Q: The target is a nitroreductase from Chloroflexota, possibly a single domain of it: MQFRFNVIRVISKIHGYIYSGSGGRIGKKLGNQDIALLTTIGRKSGKRRNVPLAVIGHEEKYLIIGSFGGSPVHPAWFLNVESNPDVQIRLGSKVINASASIIRKSDDEYEKLWNKAVSVYQGFDSYKRATDREIPIIVLSPEN

The starting design is a 64-residue minibinder: QMSYEEQVLMTLLDMMEELAEIMNNDDEGGGGDDDDDEEKREKLMEKMMDFMDENGMDLIMAAQ

Co-folded model of the target and the binder:
Amino acid sequence: MQFRFNVIRVISKIHGYIYSGSGGRIGKKLGNQDIALLTTIGRKSGKRRNVPLAVIGHEEKYLIIGSFGGSPVHPAWFLNVESNPDVQIRLGSKVINASASIIRKSDDEYEKLWNKAVSVYQGFDSYKRATDREIPIIVLSPEN
Amino acid sequence: QMSYEEQVLMTLLDMMEELAEIMNNDDEGGGGDDDDDEEKREKLMEKMMDFMDENGMDLIMAAQ
């Protein structure tokens, strides 16, 4: 039974509630990590789903990592992004529309982007070692 | 015995219960100013985020 992941999922929902409920004033940072509130369309429900994620700035775009703590399964938000790449990101008080591009381990850019993510949060390497699942990198391009 | 993850969650749920109590006092016709209640909610939310930053950061990062 994956009780640990159920606990993690509830904690994530509490964080998202605080971030959204404060208009972005509270919850936008965790330690030194910048946090985005990602909104996706649920692939099964069609409903808007919010999740707080570490976010990394990159060449006027943003990176998010589908690590799910080294879980053998993809996070739900990643599956939603695969189904519908049109997403919304809250960055503090700012909300923007964005288009998601998935960078996989087979892509030439993967190692460069992975190393950039690890430079911001070293724990990503621990997650990668914990699973055989190929952890995707998602590039979020603002739609302006 | 509660695991580390359960202890973090239970602490956060206690704070969520306290947050709900602030909202219930507002509903019961308490004399509190709306700005005062908003300040109490935000202060508690900040306390919850500080707790997560200090005690649950690996768990929250793992949610990604």

Where do they meet?

A: Mostly along a helical stretch of the target, where hydrophobic F3, V7, I8, V10, I11, I14 and I18 lie among R4, H15 and Y17. The site continues through the target's loop from R25 to G31 and reaches strand residues L53 and A54. All structures and binding effects here are inferred by computation, and none is an experimental observation.

Q: The first candidate combines E5L in binder helix 1 with E42R in helix 2. How does it fare?

A: It scores below the starting design and has no reliable pose. E5 and E42 formed salt bridges with the target's R4 and R25, respectively. Leucine cannot make that bond, and arginine would bring like charges together, but either substitution could be responsible.

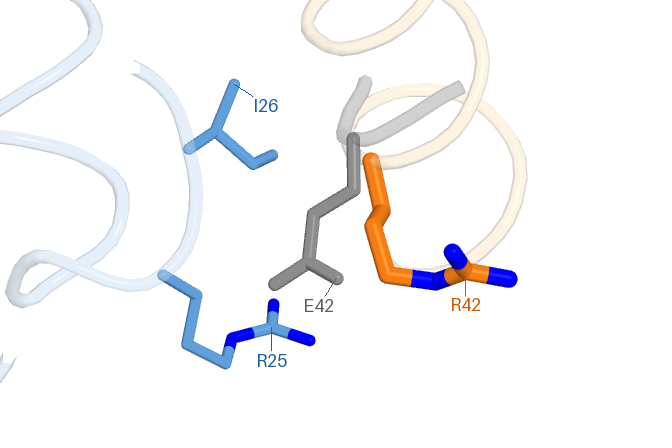
E42R beside target R25 and I26, with the old side chain gray, the new one orange and target residues blue. Dashes in these pictures mark polar contacts in a single prediction; a bond that most other predictions lack is treated as absent in the text.

Q: What about M16A in helix 1?

A: It is predicted to weaken binding. Methionine lies against the target's I14 and Y17, while alanine makes no lasting contact, probably because it is too short.

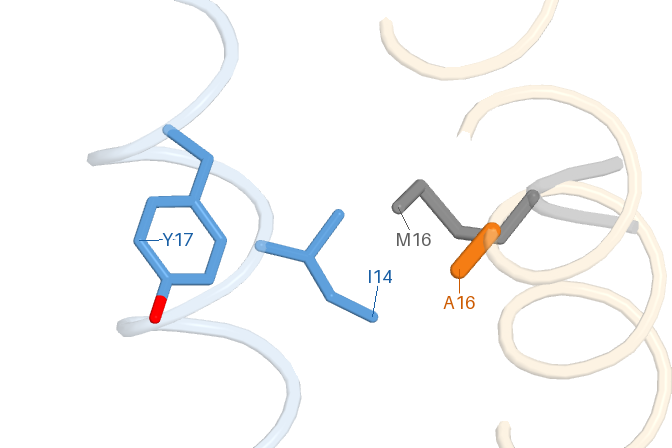
M16A with target I14 and Y17.

Q: And E38D in helix 2?

A: It is predicted to be neutral and is not kept. The shorter acid loses the salt bridge to the target's R25, suggesting that this pairing contributes little.

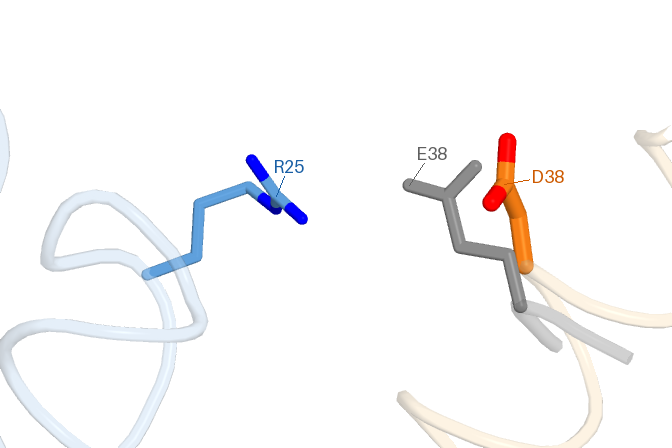
E38D with target R25.

Q: What does L59W do in helix 3?

A: Predicted affinity increases, and this candidate becomes the parent sequence for subsequent substitutions. Both side chains rest on the target's I8. Nearby, binder I60 shifts from target L30 to I8, and binder M61 from target Q33 to H15. The gain may come from this resettling of the helix more than from bulk itself.

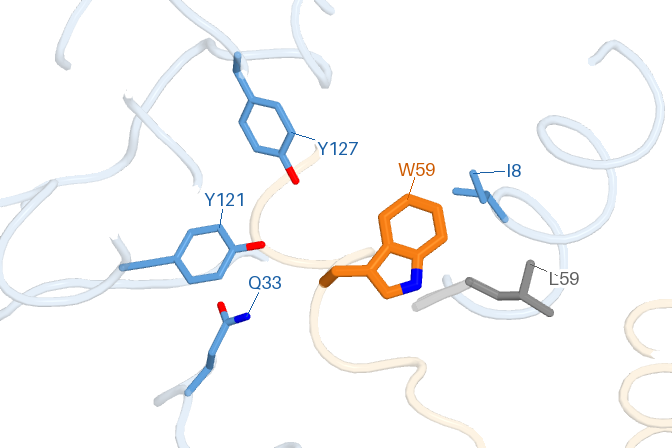
L59W with target I8, Q33, Y121 and Y127, the old binder superimposed on the new pose.

Q: How about M49L in helix 2?

A: It scores far below the parent sequence, and its placement is uncertain. Methionine fits among the target's H15, I18, I26 and G27. Leucine is also hydrophobic, but its shorter, branched shape may fit that space poorly.

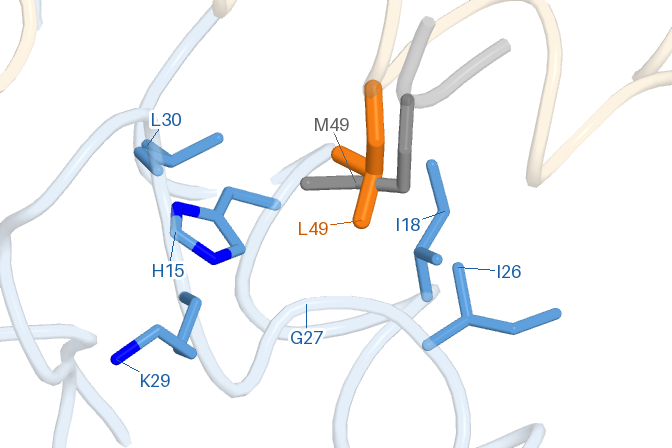
M49L with target H15, I18, I26, G27, K29 and L30.

Q: What happens with D53E, also in helix 2?

A: It is predicted to strengthen binding and is carried forward. Aspartate hydrogen-bonds to the backbone of the target's G31, whereas glutamate packs against that residue. Binder M52 also gains contact with target I14. The extra reach may suit the loop, though other contacts are lost and the cause is unclear.

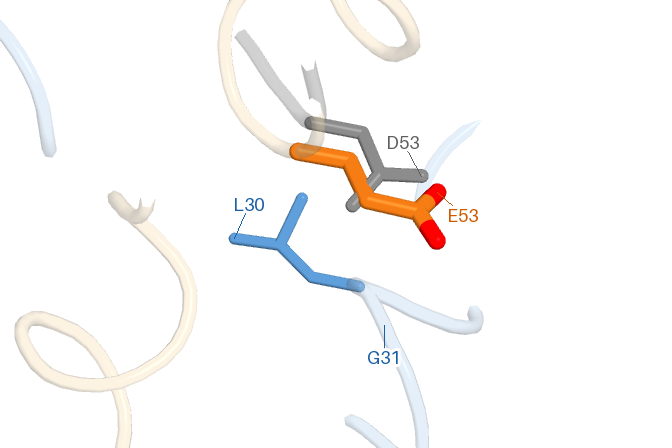
D53E with target L30 and G31.

Q: And E28A, in a binder loop?

A: Predicted affinity is essentially unchanged, so the parent sequence stays. Neither side chain engages the target consistently.

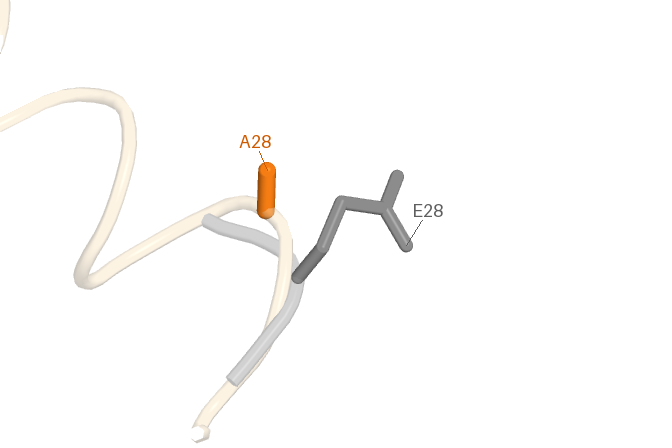
E28A, with no target residue close enough to show.

Q: What comes of E46A in helix 2?

A: It scores level with the parent sequence and is not adopted. Glutamate leans on the target's I26 and alanine only grazes it, so that contact seems dispensable.

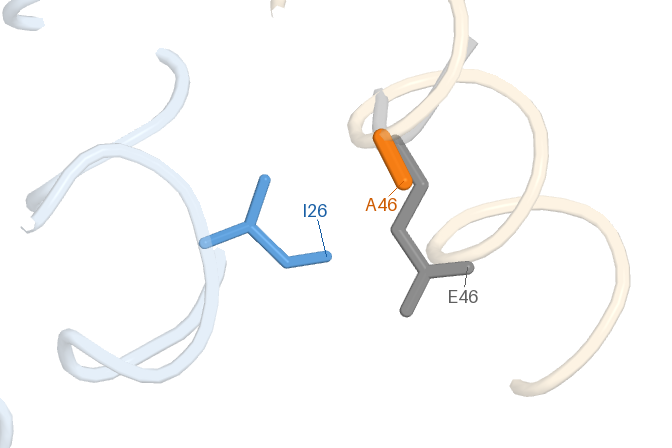
E46A with target I26.

Q: How does L9Y in helix 1 compare?

A: It is predicted to be strongly deleterious. Leucine nestles against the target's V7, V10 and I11, while tyrosine trades I11 for N6. Binder M16 also loses target Y17, and binder W59 loses target I8. The large, polar-tipped ring may disturb how the helices sit on this aliphatic patch.

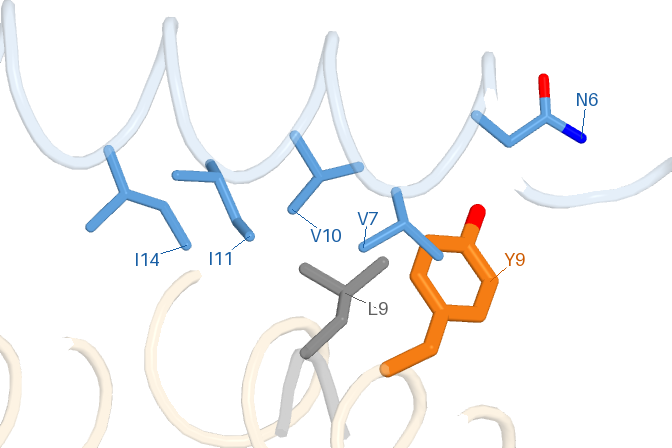
L9Y with target N6, V7, V10, I11 and I14.

Q: And E6Y in the same helix?

A: It is predicted to be neutral and is set aside. Both residues touch the target's F3, and pairing aromatic rings brings no apparent advantage.

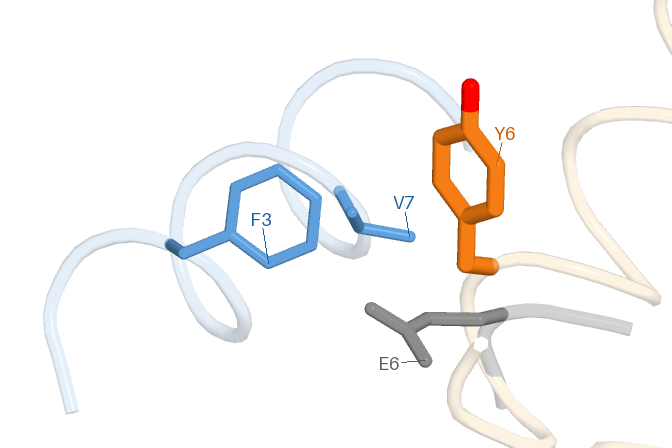
E6Y with target F3 and V7.

Q: What about Q64V at the binder's C-terminus?

A: Predicted affinity decreases. Both residues contact the target's L53, so the local contacts leave this unexplained. Glutamine hydrogen-bonds to target backbone in the starting design, which hints that a polar side chain suits this spot.

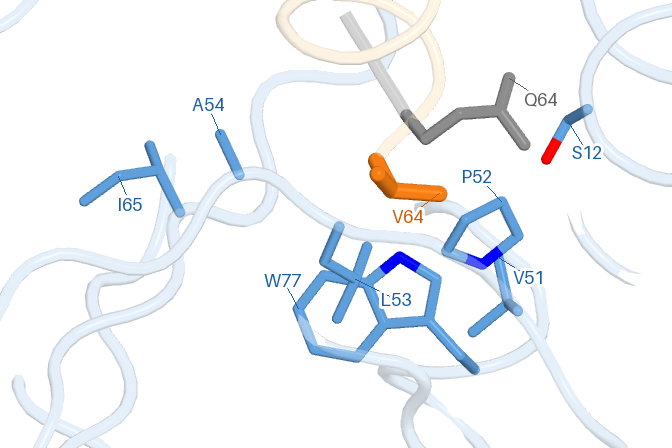
Q64V with target S12, V51, P52, L53, A54, I65 and W77.

Q: What does M49L do now that the parent sequence includes E53?

A: Again it is predicted to weaken binding sharply. This time there is a pose to inspect: leucine keeps the target's I18 and G27 and gains I26, but loses H15. Methionine's flexible, unbranched chain may be needed to bridge the target's helix and loop.

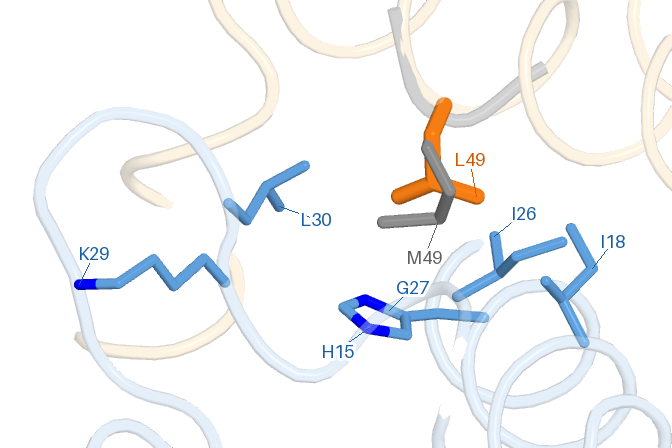
M49L with target H15, I18, I26, G27, K29 and L30.

Q: How does E6Q fare together with W59L, which restores the original leucine?

A: The pair scores above the parent sequence and replaces it. Q6 still touches the target's F3. L59 keeps tryptophan's contacts with target R4 and I8 and adds I11, while binder D58 gains a salt bridge to R4. Neither substitution can take the credit alone, but tryptophan is evidently not required.

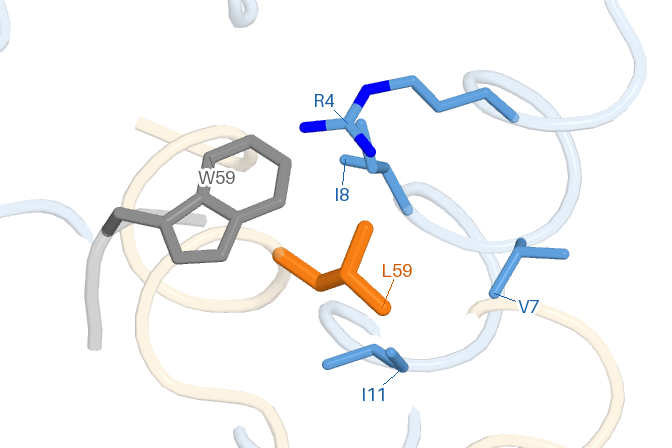
W59L with target R4, V7, I8 and I11, the old binder superimposed on the new pose.

Q: What about E5F in helix 1?

A: Predicted affinity decreases steeply. Glutamate touches the target's F3 and V7 and forms a salt bridge with R4. Phenylalanine merely rests against R4, and binder D58 and L59 lose their hold on that arginine too. This suggests that the acid helps organize this end of the interface.

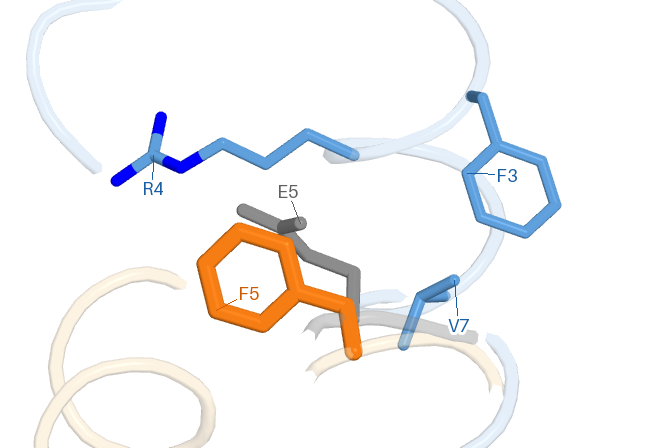
E5F with target F3, R4 and V7.

Q: And E42V in helix 2 combined with I60V in helix 3?

A: The candidate scores about the same as the parent sequence, which is retained. V42 gives up the salt bridge to the target's R25 and only brushes R25 and I26. V60 holds target I11 and L30 but loses H15. Together, these losses appear tolerable.

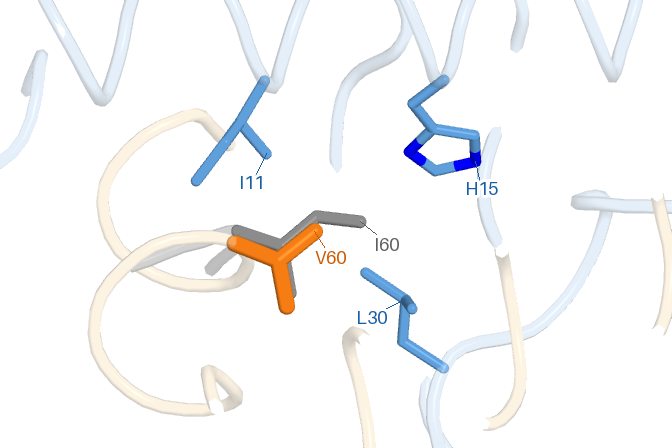
I60V with target I11, H15 and L30.

Q: What does I60V do alone?

A: It is predicted to be neutral and is not kept. Valine again retains the target's I11 and L30 without H15. Since the pair is neutral too, the salt bridge from binder E42 seems to matter little.

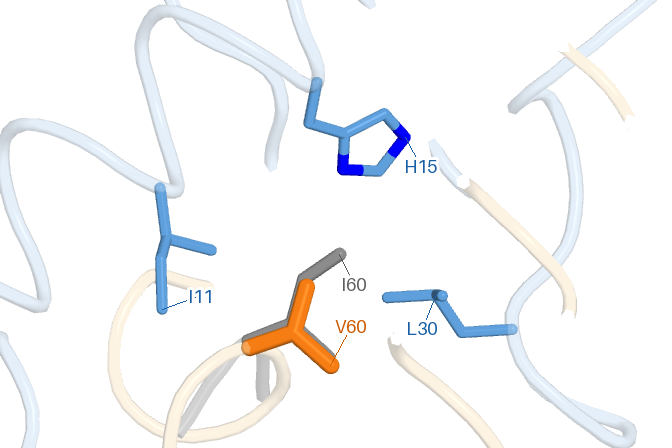
I60V alone, with target I11, H15 and L30.

Q: How about D37N in helix 2?

A: Predicted affinity holds steady, leaving the parent sequence in place. Neither residue has a persistent target contact, which may be why removing the charge makes no difference.

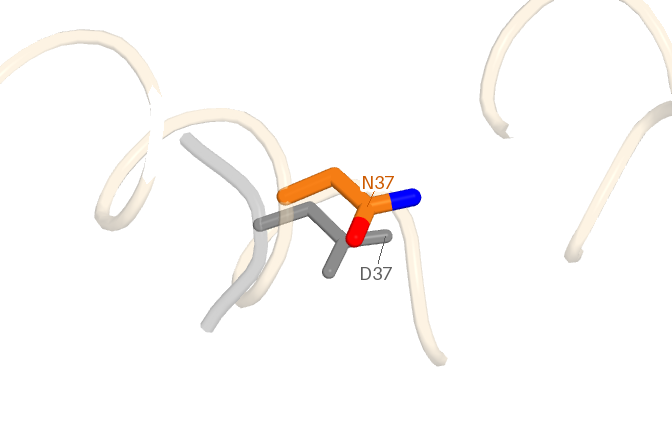
D37N, with no target residue near enough to draw.

Q: And L9Y on the current parent sequence?

A: It scores far below the parent sequence. Tyrosine keeps the target's V7 and V10 and adds F3, but binder E5 loses target V7 and binder I60 loses target H15. As before, the ring seems to unsettle packing elsewhere.

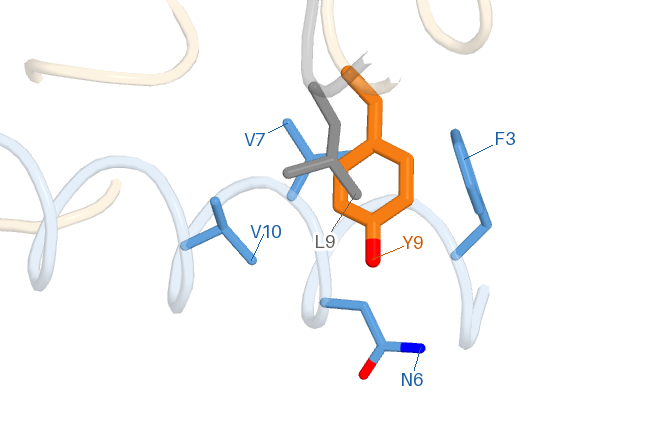
L9Y with target F3, N6, V7 and V10.

Q: Which design is best overall?

A: The candidate from E6Q and W59L, which differs from the start only by E6Q and D53E. It scores far above the starting design and has a confidently predicted interface: QMSYEQQVLMTLLDMMEELAEIMNNDDEGGGGDDDDDEEKREKLMEKMMDFMEENGMDLIMAAQ

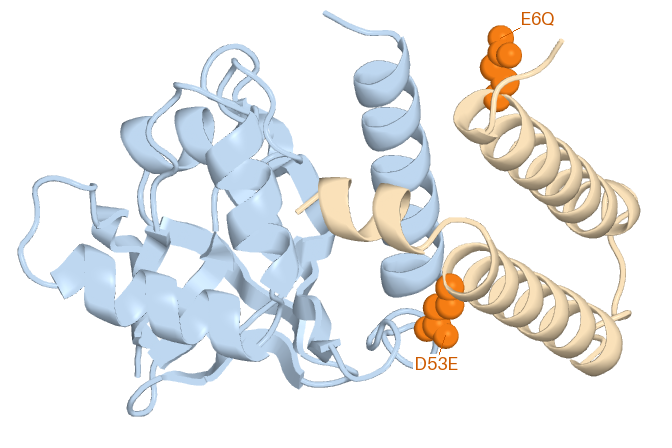
The whole final complex, with the target pale blue, the binder pale orange and side chains that differ from the start as orange spheres.

Q: What does this target want from a binder?

A: The predictions favor well-fitted, nonaromatic hydrophobic side chains along the target's helical face: binder L9 against V7 and V10, M16 against I14 and Y17, and M49 among H15, I18 and G27. They also favor an acid at binder position 5 facing target R4, glutamate over aspartate at 53 beside the target's loop, and glutamine over valine at 64. The best design pairs Q6 with L59, though their separate contributions are unresolved.

Binder positions 28, 37, 38, 42, 46 and 60 tolerate the substitutions tried, and the salt bridges to target R25 appear individually expendable. The predictions argue against aromatic rings at binder positions 5 and 9, trimming 16 to alanine, and replacing the methionine at 49 with branched leucine.